Client: My target is a HEAT repeat-containing protein from Lentzea: MHRTEDRIALLRQALRSPDVWQVSAALAYVAEKLEPEHRAALVPDLVELCASPLWASDAREVLERI

My starting nanobody is: DVQLVESGGGLVQPGGSLRLSCAASGFGSDASFEGWFRQAPGKEREFIGAITMLGKTTYYAVSEKGRFTISRDNSKNTLYLQMNSLRPEDTAVYYCAAQDVFEDEEYFLKFNMYWGQGTLVTVSS

Modelled complex:
């Protein structure tokens, strides 16, 4: 519970990073490694990424898997 | 474990072209970010560009201005950097890089950057 919240907070921070490599790594983790029951916590962040020309396709794909 | 091996470097004349390859292993089907950096003598490592793995979208540093193209051959698990209109200032060691996120044994998330050994590109008349 406590450590899950810490992981979500770190992922949220990484998804907002100016470093493209951090955003990409966080998206892959959410899509492939994060437990399915916790992915919903990142929906607001993923929706915001849908506005980014670079990330929109990736973010939309991750959202469709939730 | 992740391994990245660059190849294709060498001597090329100004105005020439060169294609670098990066063979990747150790990533599962959920590969993260893959990209190219370079480091000229006496300078800091410089980001060139990358490909996003989920959306198959490429992103380039502004300074490249369309001379370089990144592509991936998924059947060979290989990342490419096509460099055209090469100039002497492109002389550098070129590195393939990838970033992964994993949970360590203490349940902390780690963001790890993996690097190849580099391949030297020399642009000289």
């Amino acid at each position: 519970m406590h450590r899950t919240e810490d992981r979500i907070a770190l992922l949220r921070q990484a998804l907002r990073s100016p470093d493209v490599w951090q955003v990409s790594a966080a998206l892959a983790y959410v899509a492939e490694k994060l437990e399915p029951e916790h992915r919903a916590a990142l929906v607001p962040d993923l929706v915001e990424l849908c506005a980014s020309p670079l990330w929109a396709s990736d973010a939309r794909e991750v959202l469709e898997r939730i | 474990d992740v391994q990245l091996v660059e190849s294709g470097g060498g001597l090329v004349q100004p105005g020439g072209s060169l294609r670098l390859s990066c063979a990747a292993s150790g990533f599962g089907s959920d590969a993260s970010f893959e990209g190219w950096f370079r480091q000229a003598p006496g300078k800091e490592r410089e980001f060139i560009g990358a490909i996003t793995m989920l959306g198959k979208t490429t992103y380039y540093a502004v300074s490249e201005k369309g001379r370089f193209t990144i592509s991936r051959d998924n059947s060979k698990n290989t990342l490419y950097l096509q460099m055209n209109s090469l100039r002497p200032e492109d002389t550098a060691v070129y590195y393939c890089a990838a970033q992964d996120v994993f949970e360590d044994e203490e349940y902390f998330l780690k963001f790890n950057m993996y690097w190849g050994q580099g391949t030297l590109v020399t642009v000289s008349s």

What is the site like?

Consultant: It is mostly helical, with nonpolar and aromatic target residues such as Leu10, Trp21 and Tyr29 alongside charged ones such as Arg7 and Asp58. Numbering runs sequentially along each chain, without an antibody scheme. All structures and binding outcomes here are computed rather than measured.

Client: Imagine changing only Tyr107Gly, in CDR3. How would affinity compare?

Consultant: Predicted affinity is comparable. Neither version has a reliable pose, so there are no contacts to interpret. The start remains the baseline.

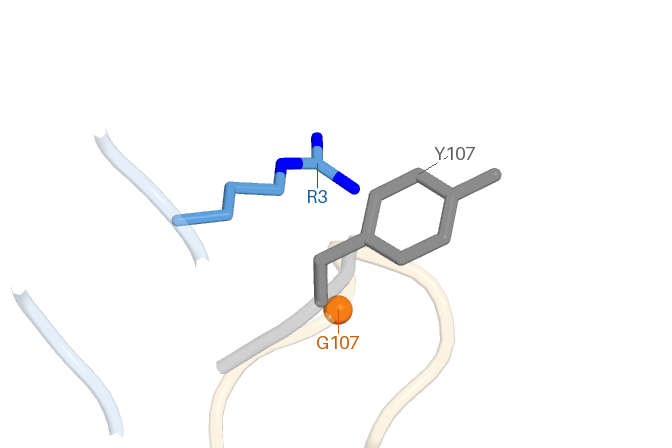
Tyr107Gly near target Arg3, with the old side chain gray, the new one orange and target residues blue. In every panel, a dashed line is a polar contact in that particular model; the text counts only contacts that most of the models share.

Client: What is the impact of Glu106Asp, next door?

Consultant: Predicted binding strength is essentially unaffected. The acid is shorter, and the binder's placement stays uncertain.

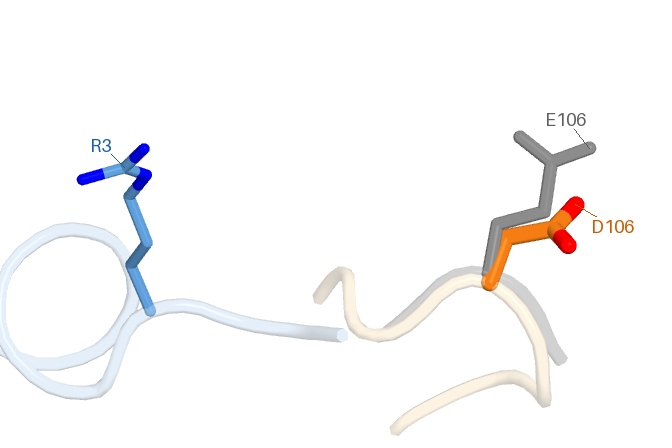
Glu106Asp near target Arg3.

Client: Ser32Tyr in CDR1: keep, cut or indifferent?

Consultant: Indifferent; modelled binding is flat. Adding an aromatic ring leaves the pose unresolved.

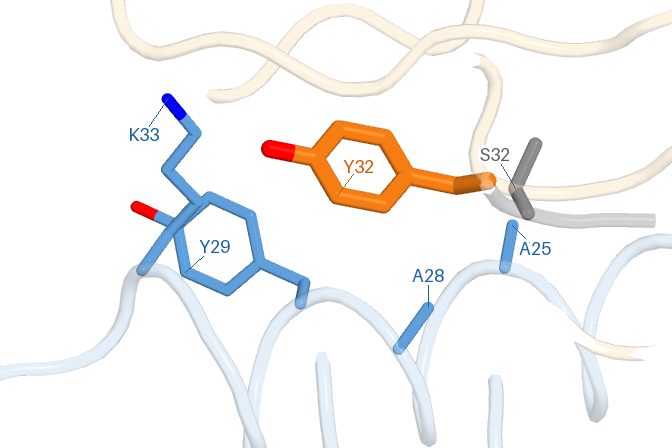
Ser32Tyr with target Ala25, Ala28, Tyr29 and Lys33.

Client: What is the consequence of Gly55Ile/Asp100Lys?

Consultant: None, by prediction. Added bulk in CDR2 together with a charge reversal in CDR3 still yields no dependable placement.

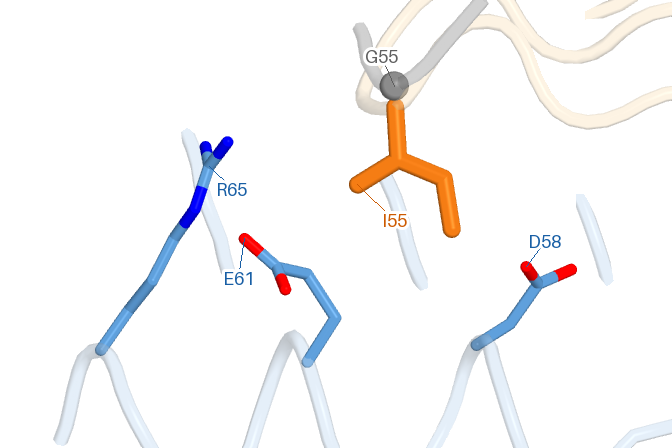
Gly55Ile with target Asp58, Glu61 and Arg65, the old binder overlaid on the new pose.

Client: Does Phe33Leu/Leu109Phe bind more tightly than the baseline?

Consultant: Yes, far more tightly in the prediction, and a defined pose emerges. In CDR1, Leu33 rests against target Val20, Trp21 and Ser24. In CDR3, Phe109 nestles among target Leu10, Leu11, Ala14, Ala25, Ala26 and Tyr29, where the small alanines plausibly leave room for a nonpolar ring. Neither edit can take sole credit, and both enter the baseline.

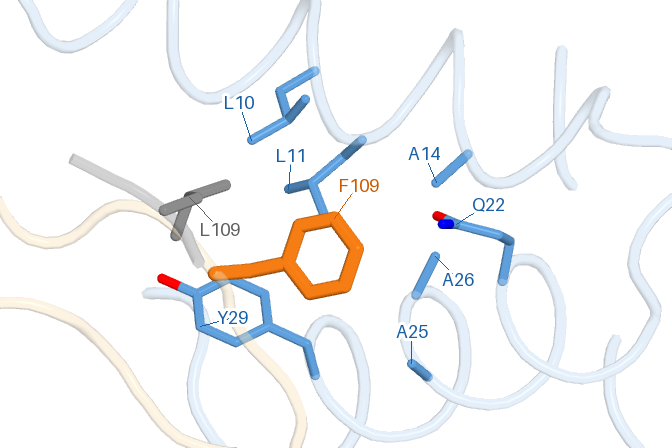
Leu109Phe among target Leu10, Leu11, Ala14, Ala25, Ala26 and Tyr29.

Client: Before I order Gln99Tyr, in CDR3, does it hurt binding?

Consultant: Yes, predicted binding suffers badly. The binder's Gln99 lies against target Trp21 and Ala25, hydrogen bonding to their backbone and to target Ser24. Tyrosine leaves no reliable pose, perhaps because its ring cannot fit so close to the helix.

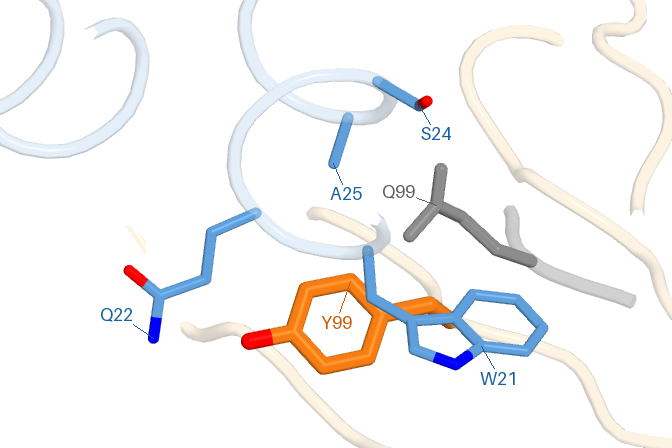
Gln99Tyr with target Trp21, Gln22, Ser24 and Ala25.

Client: Suppose the variant differs from the baseline only by Leu33Tyr/Gln99Glu. How does affinity compare?

Consultant: Expected affinity is far lower, and the pose becomes uncertain. Both original residues touch target Trp21 and Ser24. One edit brings a bulky polar ring there and the other a charge, and this variant alone cannot apportion the blame.

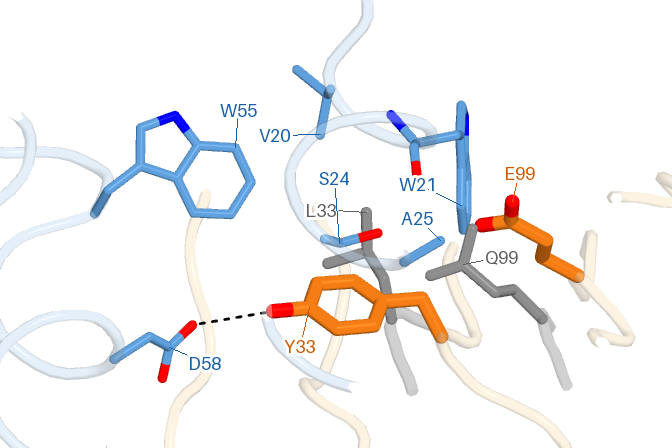
Leu33Tyr/Gln99Glu with target Val20, Trp21, Ser24, Ala25, Trp55 and Asp58.

Client: What does Phe102Ile/Glu106Asp do to binding strength?

Consultant: Predicted strength drops sharply, with no settled pose. In the baseline's CDR3, Phe102 only grazes target Tyr29 and Lys33, and Glu106 only brushes target Arg3 and Arg7. Such faint contacts do not explain the loss.

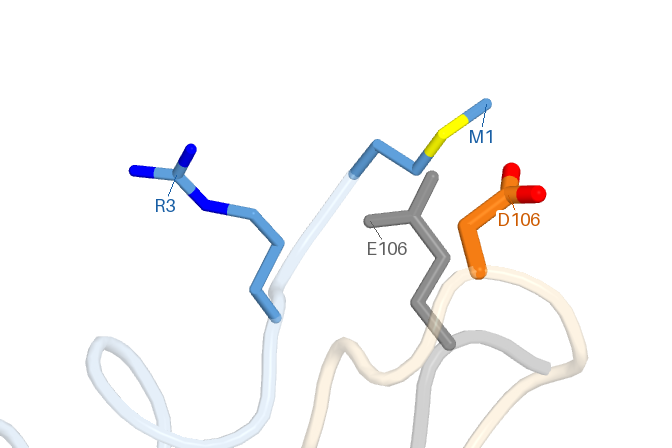
Glu106Asp near target Met1 and Arg3.

Client: What is your call on Tyr107Gly against this baseline?

Consultant: Cut; modelled binding worsens greatly. The binder's Tyr107 leans on target Arg7, while its backbone hydrogen bonds to target Arg7 and Tyr29. Glycine removes the ring and may loosen that backbone, and the defined pose disappears. The same edit probably looks neutral in the starting design because there is no settled interface to lose.

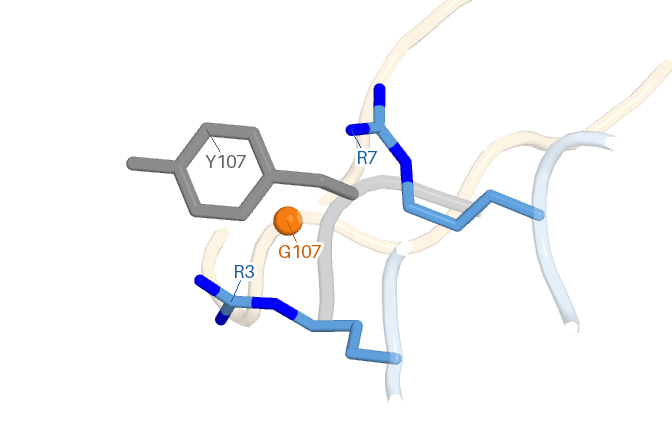
Tyr107Gly with target Arg3 and Arg7, the variant overlaid on the earlier design's pose.

Client: A verdict on Phe109Asn?

Consultant: Decline, and a large predicted one. A small polar amide replaces the ring lodged among the target's leucines and alanines, and no reliable pose remains. That patch appears to need nonpolar bulk.

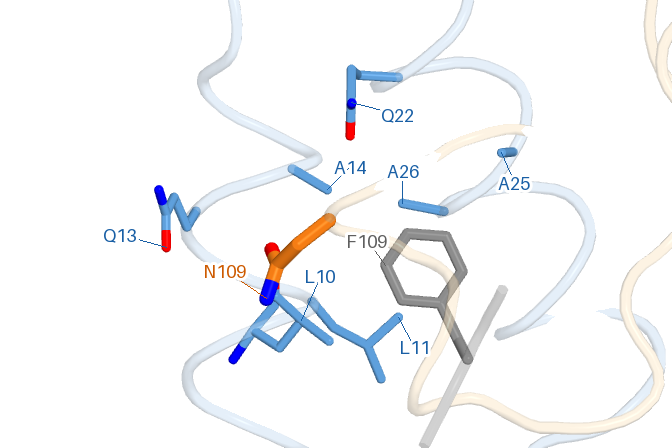
Phe109Asn with target Leu10, Leu11, Ala14, Ala25 and Ala26, the variant overlaid on the earlier design's pose.

Client: Does Thr52Asn/Met53His, in CDR2, bind more tightly?

Consultant: No, it is predicted to bind far less tightly, with its placement uncertain. The binder's Thr52 touches target Trp55 and Asp58 and hydrogen bonds to the latter, whereas its Met53 has no consistent contact. That casts suspicion on losing the threonine, but the edits are not separated.

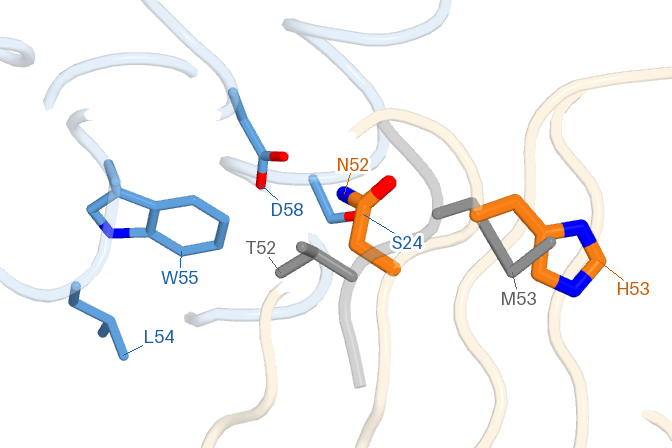
Thr52Asn/Met53His with target Ser24, Leu54, Trp55 and Asp58.

Client: Before Gln99Glu alone goes on the order sheet, does it hurt?

Consultant: No, it actually helps predicted binding and joins the baseline. Glutamate, nearly glutamine's shape, still lies against target Trp21 and Ala25 and hydrogen bonds to target Ser24. The bonds to the target backbone drop out in this variant, so the contacts do not explain the gain. The result does implicate Leu33Tyr in the earlier pair's loss.

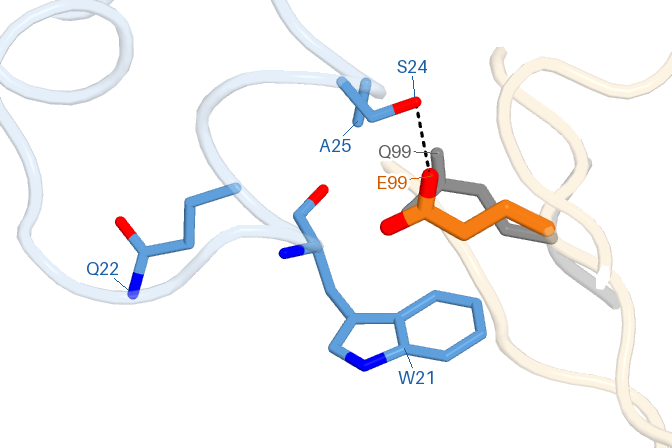
Gln99Glu with target Trp21, Gln22, Ser24 and Ala25.

Client: Picture this baseline with just Asp30Val, in CDR1. How does affinity compare?

Consultant: Computed affinity is roughly unchanged, so Asp30 stays. Aspartate hardly reaches target Glu32, while valine rests on target Glu32 and Lys33. The binder's Val101 also shifts from target Ala28 to Tyr29. Nonpolar contact with flexible, charged side chains may be worth little.

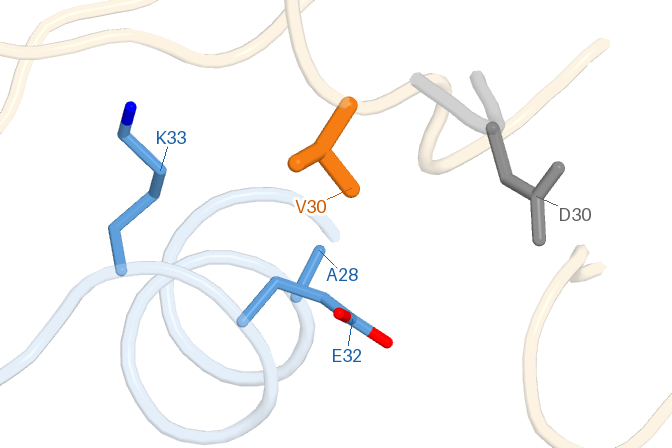
Asp30Val with target Ala28, Glu32 and Lys33, the old binder overlaid on the new pose.

Client: How does Met113Ile, in CDR3, affect binding strength?

Consultant: Predicted strength increases, and the edit is carried forward. Both side chains touch target Trp21, but with isoleucine the binder's Ala97 meets that residue too. Binder Val101 moves from target Ala28 to Tyr29, and binder Glu103 loses a salt bridge to target Arg7. The stiffer, branched side chain may allow a snugger fit around the tryptophan that outweighs this loss.

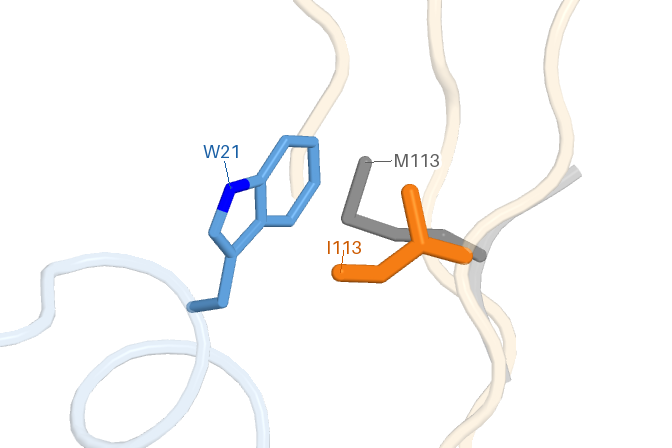
Met113Ile beside target Trp21.

Client: Keep, cut or indifferent on Leu33Phe/Phe109Tyr?

Consultant: Cut; predicted binding worsens. The binder's Phe33 retains leucine's contacts and adds target Trp55, while its Tyr109 keeps most of phenylalanine's but loses target Ala26. Crowding at the first position or a hydroxyl in nonpolar surroundings at the second could be responsible.

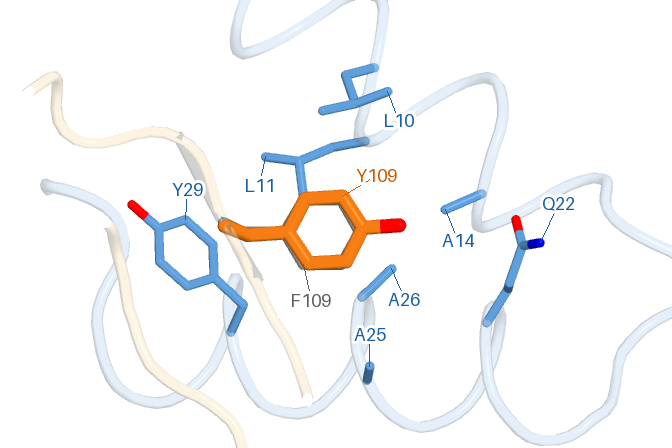
Phe109Tyr among target Leu10, Leu11, Ala14, Ala25, Ala26 and Tyr29.

Client: Sum up Phe109Val.

Consultant: Decline, predicted to be steep. Valine still reaches target Leu11 and Tyr29 but loses Leu10, Ala14, Ala25 and Ala26. The salt bridge from binder Glu103 to target Arg7 returns without making up the difference. Being nonpolar seems insufficient unless the side chain also fills the space.

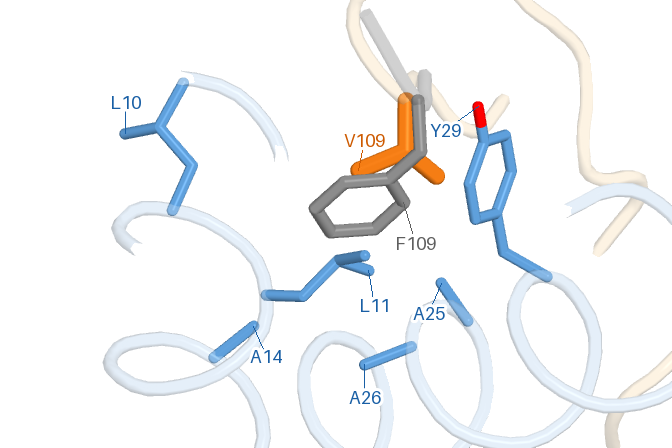
Phe109Val with target Leu10, Leu11, Ala14, Ala25, Ala26 and Tyr29.

Client: Does Asp30Val tighten binding on the current baseline?

Consultant: No, modelled binding is about as tight, and the baseline stands. Aspartate now has no lasting contact. Valine again meets target Glu32 and Lys33, and binder Ser32 settles against target Ser24, with no evident benefit.

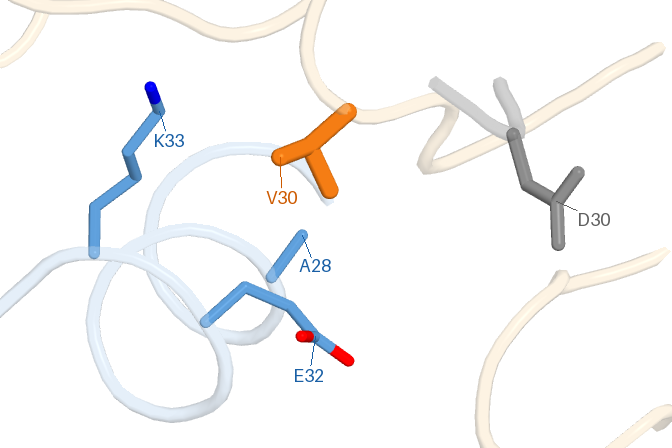
Asp30Val near target Ala28, Glu32 and Lys33, the old binder superimposed on the new pose.

Client: If I order Ser32Tyr on this baseline, does it hurt binding?

Consultant: Yes, binding is expected to suffer. Serine skims target Ser24, Ala25 and Ala28, whereas tyrosine presses on target Ala28 and Glu32. Elsewhere, binder Leu33 gains contact with target Trp55, binder Glu99 lies against target Ser24, and binder Thr57 hydrogen bonds to target Ser57. These additions do not explain the decline, and they show that more contact need not mean a better design.

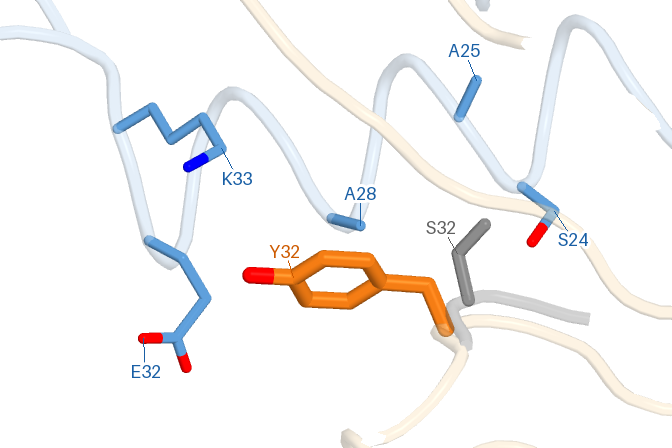
Ser32Tyr with target Ser24, Ala25, Ala28, Glu32 and Lys33.

Client: Imagine Leu33Asn as the only difference. Where does affinity land?

Consultant: Far below the baseline, by prediction. Leucine covers target Val20, Trp21 and Ser24, while asparagine gives no trustworthy pose. The two are similar in size, so polarity is the likely problem.

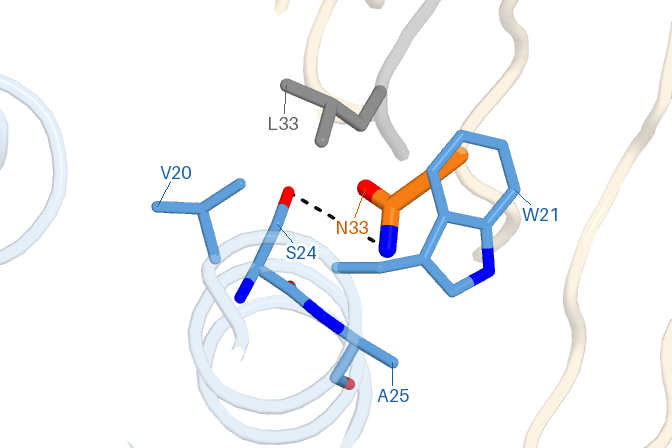
Leu33Asn with target Val20, Trp21, Ser24 and Ala25.

Client: Which design comes out best overall?

Consultant: The one carrying Phe33Leu/Gln99Glu/Leu109Phe/Met113Ile. Its interface is confidently modelled, and its predicted binding is far better than the start's. Its sequence is: DVQLVESGGGLVQPGGSLRLSCAASGFGSDASLEGWFRQAPGKEREFIGAITMLGKTTYYAVSEKGRFTISRDNSKNTLYLQMNSLRPEDTAVYYCAAEDVFEDEEYFFKFNIYWGQGTLVTVSS

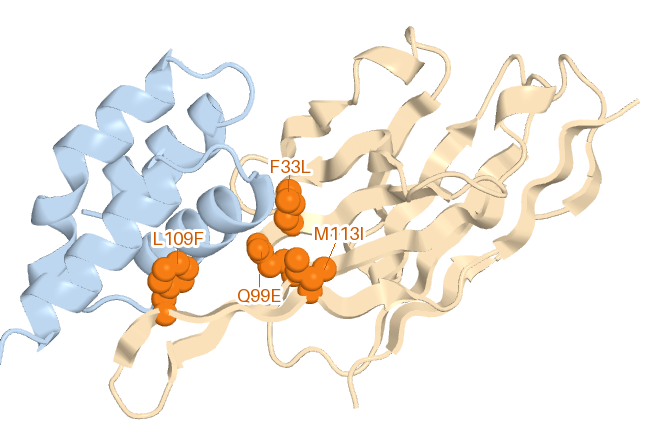
The whole final complex, with the target pale blue, the binder pale orange and side chains that differ from the start as orange spheres.

Client: So what does this target want from a binder?

Consultant: The predictions favor well-fitted nonpolar side chains on two neighboring patches. Binder Phe109 fills the space between the target's Leu10, Leu11 and Ala14 and its Ala25, Ala26 and Tyr29. Binder Leu33 and Ile113 surround target Trp21, together with binder Phe37, Ala97 and Phe111.

Polar contacts complete the modelled interface. Binder Glu99, favored over glutamine, hydrogen bonds to target Ser24 and, in the final complex, the backbone of target Ala25. The binder's Tyr107 backbone engages target Arg7 and Tyr29, while its Thr52 and the backbone of its Gly55 bond to target Asp58.

On the binder, the predictions argue against small or polar residues at 109, asparagine or tyrosine at 33, tyrosine at 32 or 99, and glycine at 107. They also disfavor Leu33Phe/Phe109Tyr, Thr52Asn/Met53His and Phe102Ile/Glu106Asp as pairs. Extra contact toward target Glu32 and Lys33 brings no predicted gain, so the fit on the two nonpolar patches comes first.